# Nanobody replacements at the surface of a rhodanese domain

The target is a rhodanese domain-containing protein from unclassified Gammaproteobacteria.

Target sequence: MLKTLMFVPMFCMAFSAFAETKAPEFIDGTKRVTAEEVVELATNTPDLIIIDARKTSDRESAGWIEGSVGLPDYDTDAESLARHVPSKATPVLFYCNGVKCGRSVKSSKIAIESGYKNIYWFRGGWEEWTEKGMPETH

Starting nanobody, numbered sequentially along the chain: EVQLVESGGGLVQPGGSLRLSCVGSGRTFRNYITGWYRQAPGQEPEFLARITSLGSTAYADSVKGRFTISRDLAKSTVYLQMDYLKPEDTAVYYCNAFDGWSSDAAWGQGTQVTVSS

This is the structural model for those sequences.
Amino acid sequence: MLKTLMFVPMFCMAFSAFAETKAPEFIDGTKRVTAEEVVELATNTPDLIIIDARKTSDRESAGWIEGSVGLPDYDTDAESLARHVPSKATPVLFYCNGVKCGRSVKSSKIAIESGYKNIYWFRGGWEEWTEKGMPETH
Amino acid sequence: EVQLVESGGGLVQPGGSLRLSCVGSGRTFRNYITGWYRQAPGQEPEFLARITSLGSTAYADSVKGRFTISRDLAKSTVYLQMDYLKPEDTAVYYCNAFDGWSSDAAWGQGTQVTVSS
């Protein structure tokens, strides 16, 4: 039988079993932070810039972290970062929807390549923020 | 698209005070994060103060207790009150605004502050 065949074919592979990859556990050149650490940073680091790398529609429909700036990954490059993060030493934090979201990974890597020296990455993102009951801005 | 214009800079003696204004045109400031930075020649921009769309403020340690950020939403204006000025405060002062809904960022042209006897 068959079938399986499955199909099988191929095998092809349950490659699709790998298609739901999560963002890496860490990104060299960043400091990974939790929702609680984001709150601590925002309180104790006055010049911190928090960048929401989600699509604009997700930010508008779901809400955002207070004081964060919307800059989707597809609008992020060296020039747009410079307009939003005035100095390479300015602490900057990137987030998106959560552990399955690659947008903040892409934006963080662009910031690393652009020479930013104080990069934080909130891997758990909006999902962790809301799951932990943190304040939401609309 | 918002356009920002700073004013209120000038020459002042040490210990003096100045009030900078940043007037926005176009959209209202209600949903903007606005702030002040300064830059001396050959230096990176230095963060001074920020006020969020909800009214929360933050200050750099170098100016806390001497500088106060405020805003008047009806006039689309952000202010920086600067007291007890020192020669080290000499710089070009810039305001900026980030629209909380879009990726737009705006910067003013800058206003010179010179603290000298």

All structures and binding changes here are computed predictions, not measurements.

## The CDR2 and CDR3 loops

Is the target predicted to be held more firmly with L to I at position 54 and S to F at position 102? The binder's L54 rests against target E66, while S102 only grazes target G70.

Result: No, far less firmly than by the starting design, according to the prediction. Both contacts persist, and binder S103 gains a hydrogen bond to target D75, so the contacts do not explain the loss.

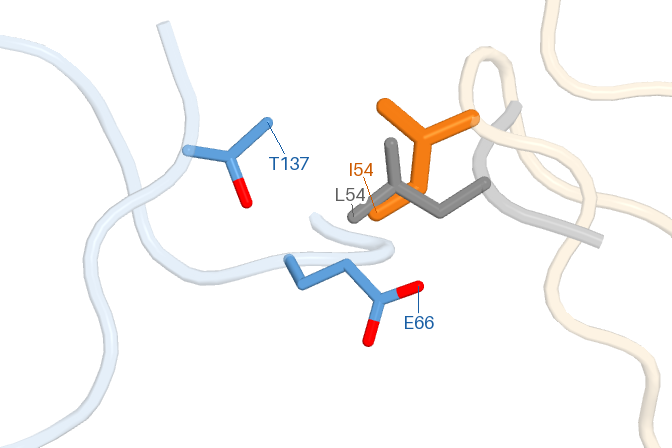
L to I at position 54, with the old side chain gray, the new one orange and target E66 and T137 blue. These views use one predicted model apiece and draw its polar contacts as dashes; a bond that most other predictions lack is treated as absent in the text.

How would the binder fare with G to Y at position 100? This glycine's backbone hydrogen-bonds to target R59.

Result: Far worse is the prediction, so the starting design remains the current lead. The tyrosine cannot be placed with confidence. A large aromatic ring may not fit here.

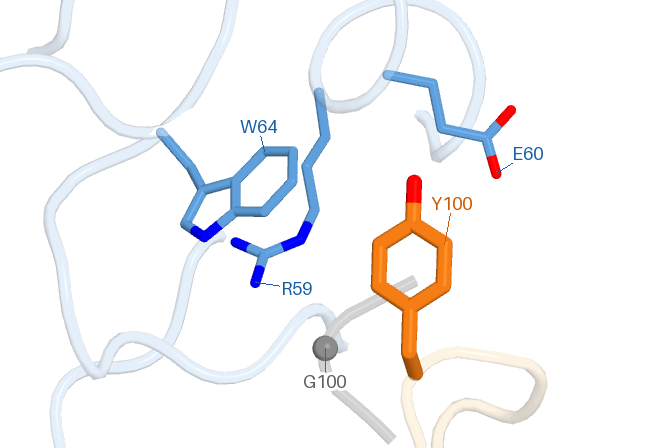
G to Y at position 100, beside target R59, E60 and W64.

How does a design with F to T at position 98 and S to Y at position 103 stack up? Binder F98 lies against target V69 and H84. S103 contacts target L71, and its backbone hydrogen-bonds to H84.

Result: It is predicted to fall far behind the current lead. Y103 adds contacts with target G70 and P72, but T98 loses H84 and binder A105 loses target R83. Poorer packing on that helix may contribute, though either replacement could be responsible.

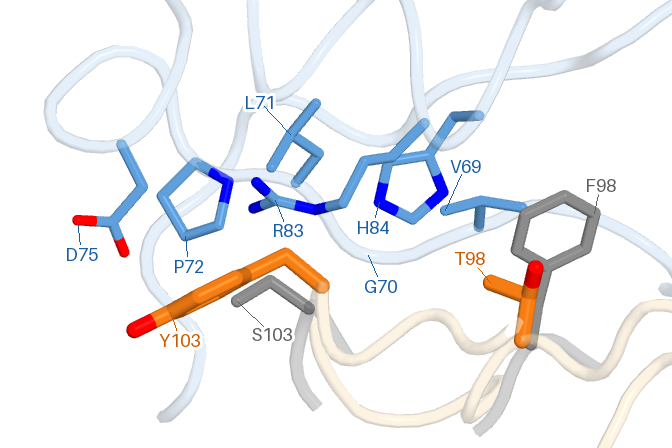
F to T at position 98 and S to Y at position 103, with target V69, L71, P72 and H84.

Do L to Y at position 54 and D to L at position 104 weaken or strengthen the modelled association? Binder L54 contacts target E66, and D104 brushes target H84.

Result: They are predicted to weaken it. Y54 keeps E66 and reaches target T137, while L104 remains marginal. Leaving a hydrophobic leucine with little to pack against may be one cost.

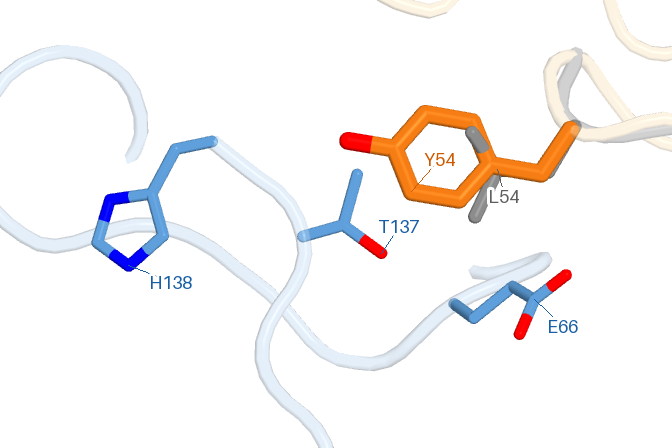
L to Y at position 54, near target E66, T137 and H138.

## CDR3 and the target surface from R59 to H84

Should I expect W to Y at position 101 to boost binding? The tryptophan sits against target E60 and W64.

Result: Yes, a boost is predicted, and this design becomes the current lead. Y101 touches the same two residues, so the benefit may come from shedding the tryptophan's bulk.

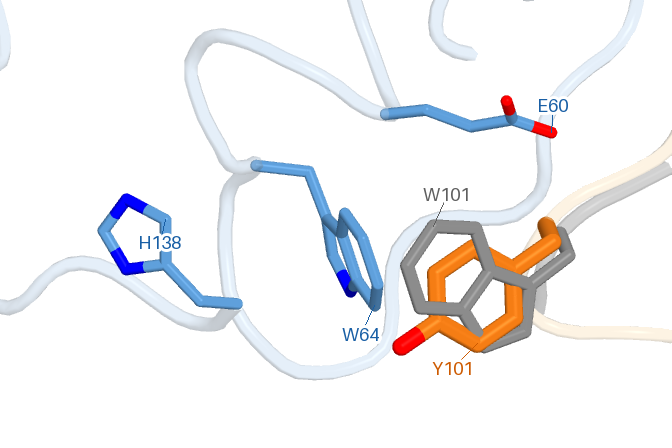
W to Y at position 101, with target E60, W64 and H138.

Is the target predicted to be held more firmly with S to N at position 102 and S to R at position 103? Binder S102 skims target T56 and G70. S103 contacts target L71 and bonds to H84 through its backbone.

Result: No, predicted binding is much weaker. N102 stays peripheral, while R103 keeps the serine's contacts and adds a salt bridge to target D75. That charge pairing may not repay the cost of accommodating a long side chain.

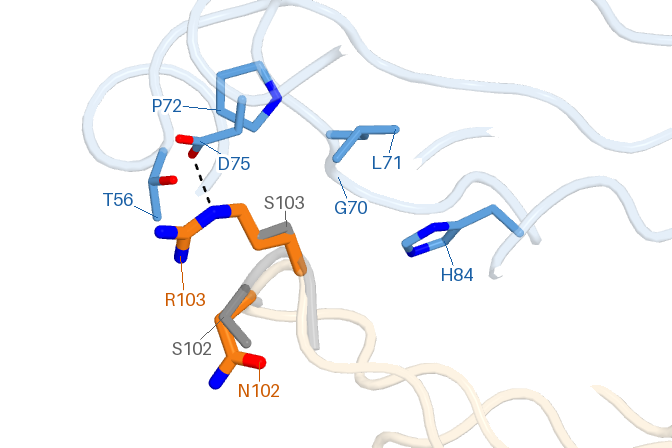
S to N at position 102 and S to R at position 103, with target G70, L71, D75 and H84.

Were the binder to carry F to L at position 98 and G to V at position 100, how would it fare? F98 touches target V69 and H84, and G100 offers only its backbone bond to target R59.

Result: It is expected to beat the current lead, and both replacements carry forward. Those contacts survive, and V100 now also packs against target W64. A compact hydrophobic group beside that ring plausibly helps, although the leucine may contribute too.

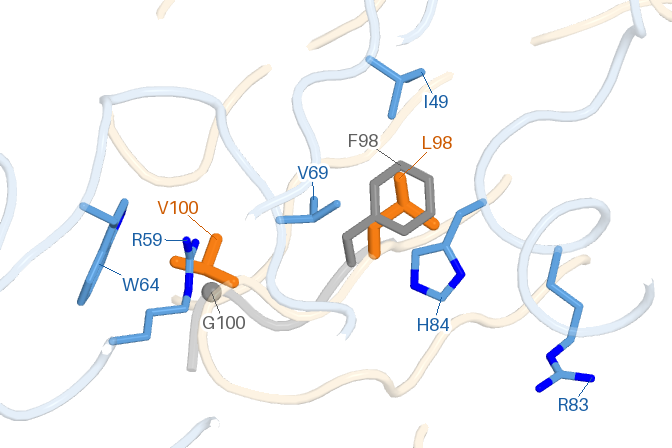
F to L at position 98 and G to V at position 100, with target R59, W64, V69 and H84.

How do V to F at position 100 and Y to V at position 101 compare with the current lead? Both old residues touch target W64. V100 also bonds to target R59, and Y101 meets target E60.

Result: The design is far behind in predicted binding. Neither new residue packs against W64, and binder S103 loses target L71. The phenyl ring may push the loop out of position.

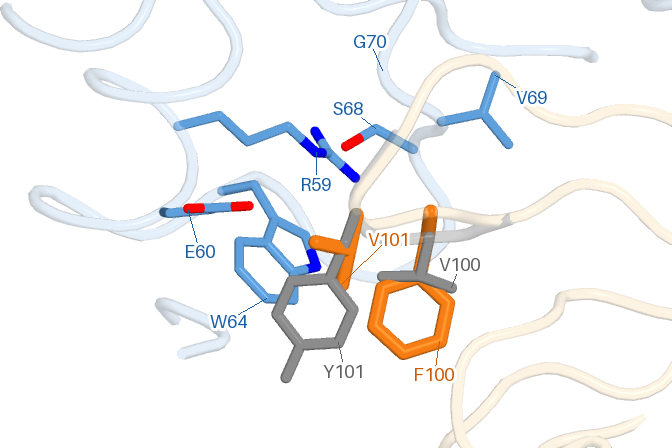
V to F at position 100 and Y to V at position 101, with target R59, E60 and W64.

Do D to S at position 99 and V to W at position 100 strengthen or weaken the predicted association? Binder D99 lightly touches target V69 and G70, while V100 engages target R59 and W64.

Result: They greatly weaken the modelled association. Both positions keep their contacts, but binder S103 trades target L71 and H84 for D75. As with the other aromatic residues at position 100, crowding is a plausible cause.

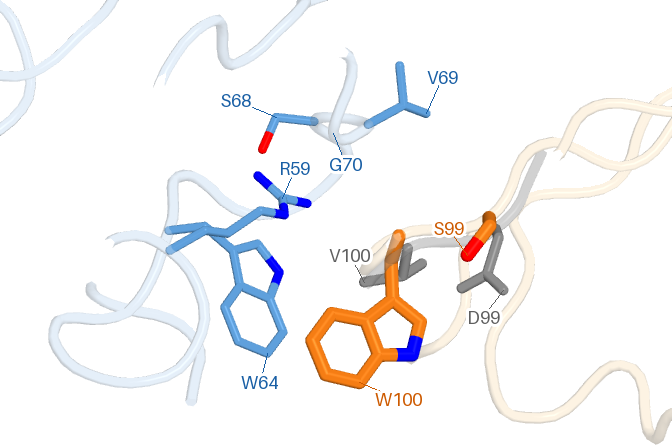
D to S at position 99 and V to W at position 100, with target R59, W64, V69 and G70.

Are L to A at position 98 and V to P at position 100 expected to boost binding? Binder L98 lies against target V69 and H84, and V100 meets target R59 and W64.

Result: No, expect a decline. P100 retains both partners, but A98 no longer reaches H84, and binder S103 loses target L71. Alanine may be too short, and proline may constrain the loop.

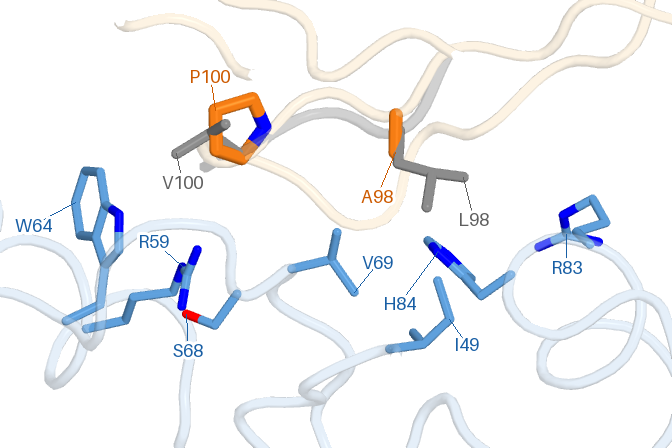
L to A at position 98 and V to P at position 100, with target R59, W64, V69 and H84.

Is Y to G at position 101 predicted to leave the target more firmly bound? The tyrosine rests on target E60 and W64.

Result: No, about as firmly in the prediction, and the current lead keeps its tyrosine. G101 only skims target T56 and E60. The ring's packing therefore seems dispensable, which supports the idea that the earlier gain comes from removing tryptophan.

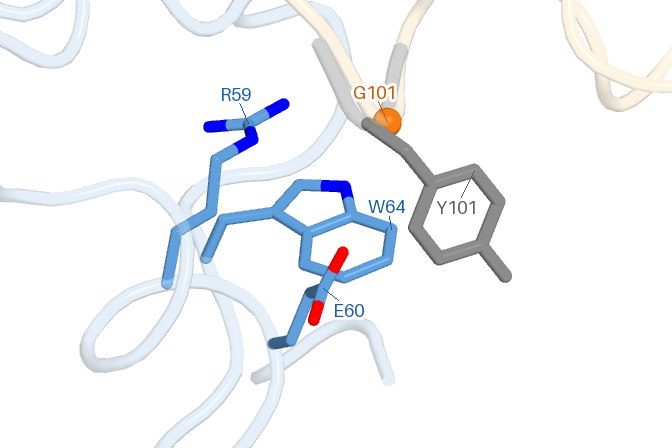
Y to G at position 101, beside target R59, E60 and W64.

How would the binder fare with D to Y at position 99 and V to L at position 100? D99 grazes target V69 and G70, and V100 contacts target R59 and W64.

Result: It is predicted to be on par with the current lead, which stays. Y99 remains marginal. L100 keeps R59 and exchanges W64 packing for a backbone bond to G70. Binder I33 gains V69, while S103 trades target L71 and H84 for D75. These gains and losses may cancel.

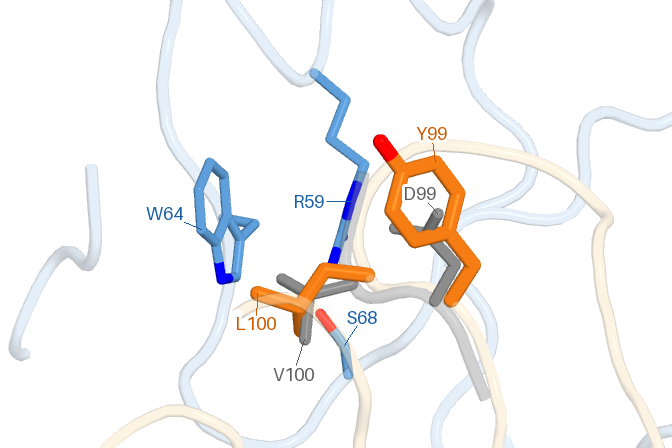
D to Y at position 99 and V to L at position 100, with target R59, W64 and S68.

## The three CDRs and the target surface from W64 to D75

How does a design with I to V at position 33 and D to S at position 99 stack up? I33, in CDR1, lies on target G67, while D99 hardly engages target V69 and G70.

Result: It comes out ahead in the model and becomes the current lead. V33 packs against V69, and the backbones of binder S99 and V100 both hydrogen-bond to that of G70. Binder R50 and T52 gain packing on target D47 and G67 respectively, although S103 loses target L71 and H84. Smaller side chains may let the binder settle closer to the target's strand, but neither replacement can be credited alone.

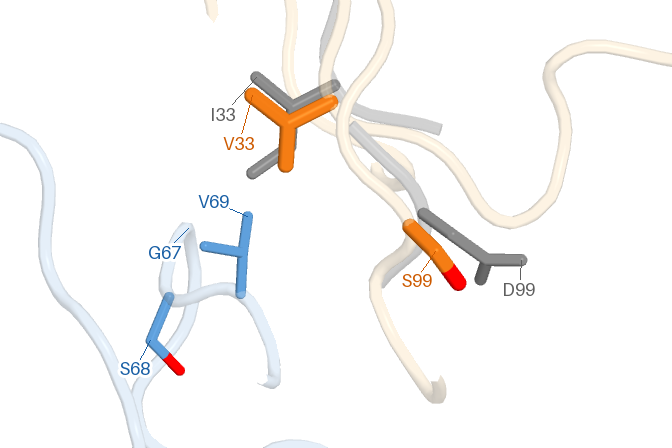
I to V at position 33 and D to S at position 99, with target G67, S68 and V69.

Do R to K at position 30 and Y to R at position 101 weaken or strengthen the computed association? Binder R30 has no lasting target contact, and Y101 touches target E60 and W64.

Result: Neither, by the prediction, and they are not kept. K30 makes no steady contact either, and R101 packs only on W64. Binder V100 loses its bond to target G70, and S103 its packing on target D75. Position 101 again appears tolerant.

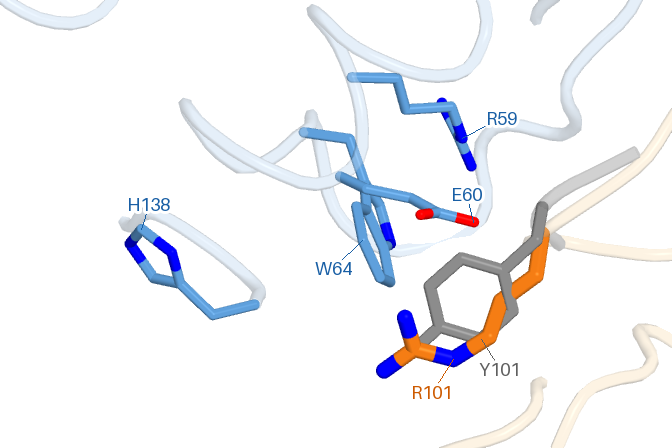
Y to R at position 101, with target R59, E60 and W64.

Should I expect a boost from S to T at position 56? This CDR2 serine just brushes target E66.

Result: No, expect about the same binding, so the serine stays. The threonine's contact with E66 is equally faint, and its extra methyl group probably has little to act on.

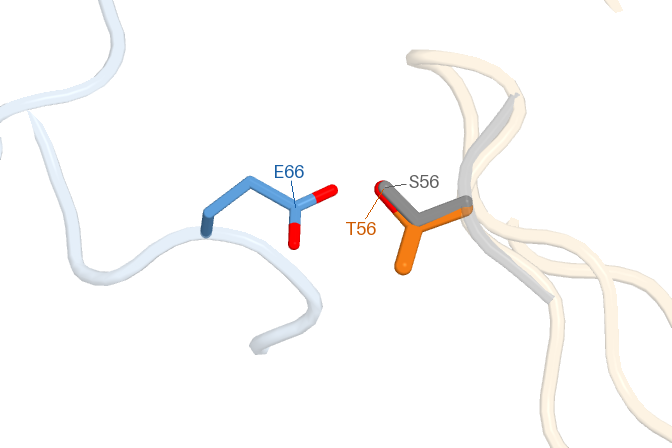
S to T at position 56, near target E66.

Is the target expected to be held more firmly with S to A at position 99 and S to L at position 103? Binder S99 pairs with target G70 backbone to backbone, while S103 touches and hydrogen-bonds to target D75.

Result: No, the computed binding is far weaker, and the current lead stands. L103 packs against target L71, P72 and D75 but makes no hydrogen bond, and binder positions 99 and 100 both lose their bonds to G70. The larger leucine may lever the loop off the strand, though alanine's part cannot be separated.

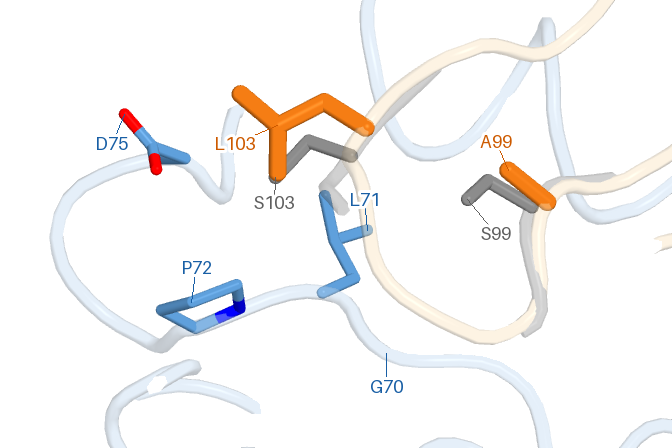
S to A at position 99 and S to L at position 103, with target G70, L71, P72 and D75.

## The whole interface

The best design carries V33, L98, S99, V100 and Y101. It is predicted to bind far better than the starting nanobody, with a confidently modelled interface.

Its sequence: EVQLVESGGGLVQPGGSLRLSCVGSGRTFRNYVTGWYRQAPGQEPEFLARITSLGSTAYADSVKGRFTISRDLAKSTVYLQMDYLKPEDTAVYYCNALSVYSSDAAWGQGTQVTVSS

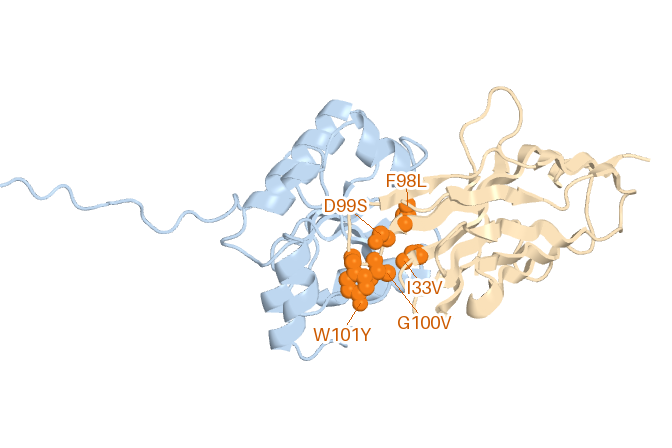
The final complex, with the target pale blue, the binder pale orange and the side chains that differ from the start as orange spheres.

What does this target want from a binder? The predictions favor a compact CDR3 lying along the target's V69 and G70 strand. Leucine at position 98 spans target V69 and H84. Serine at 99, introduced together with valine at 33, accompanies backbone pairing with G70. Valine at 100 meets target W64, and serine at 103 offers a small polar partner for target D75. At 101, tyrosine is favored over tryptophan, but designs with glycine or arginine do about as well as tyrosine.

The framework and CDR2 supply much of the remaining contact. Binder Y37, P45 and W107 surround target P86, F47 and R50 engage target P46 and D47, and T52 and L54 meet target E66. Of these binder residues only L54 is varied, and both designs that replace it, each alongside a second replacement, are predicted to bind more weakly.

The predictions argue against aromatic residues at position 100. They also disfavor large residues at 103 and short ones at 98, though that evidence comes only from paired replacements. Extra contacts, even a salt bridge, do not by themselves improve predicted binding to this surface.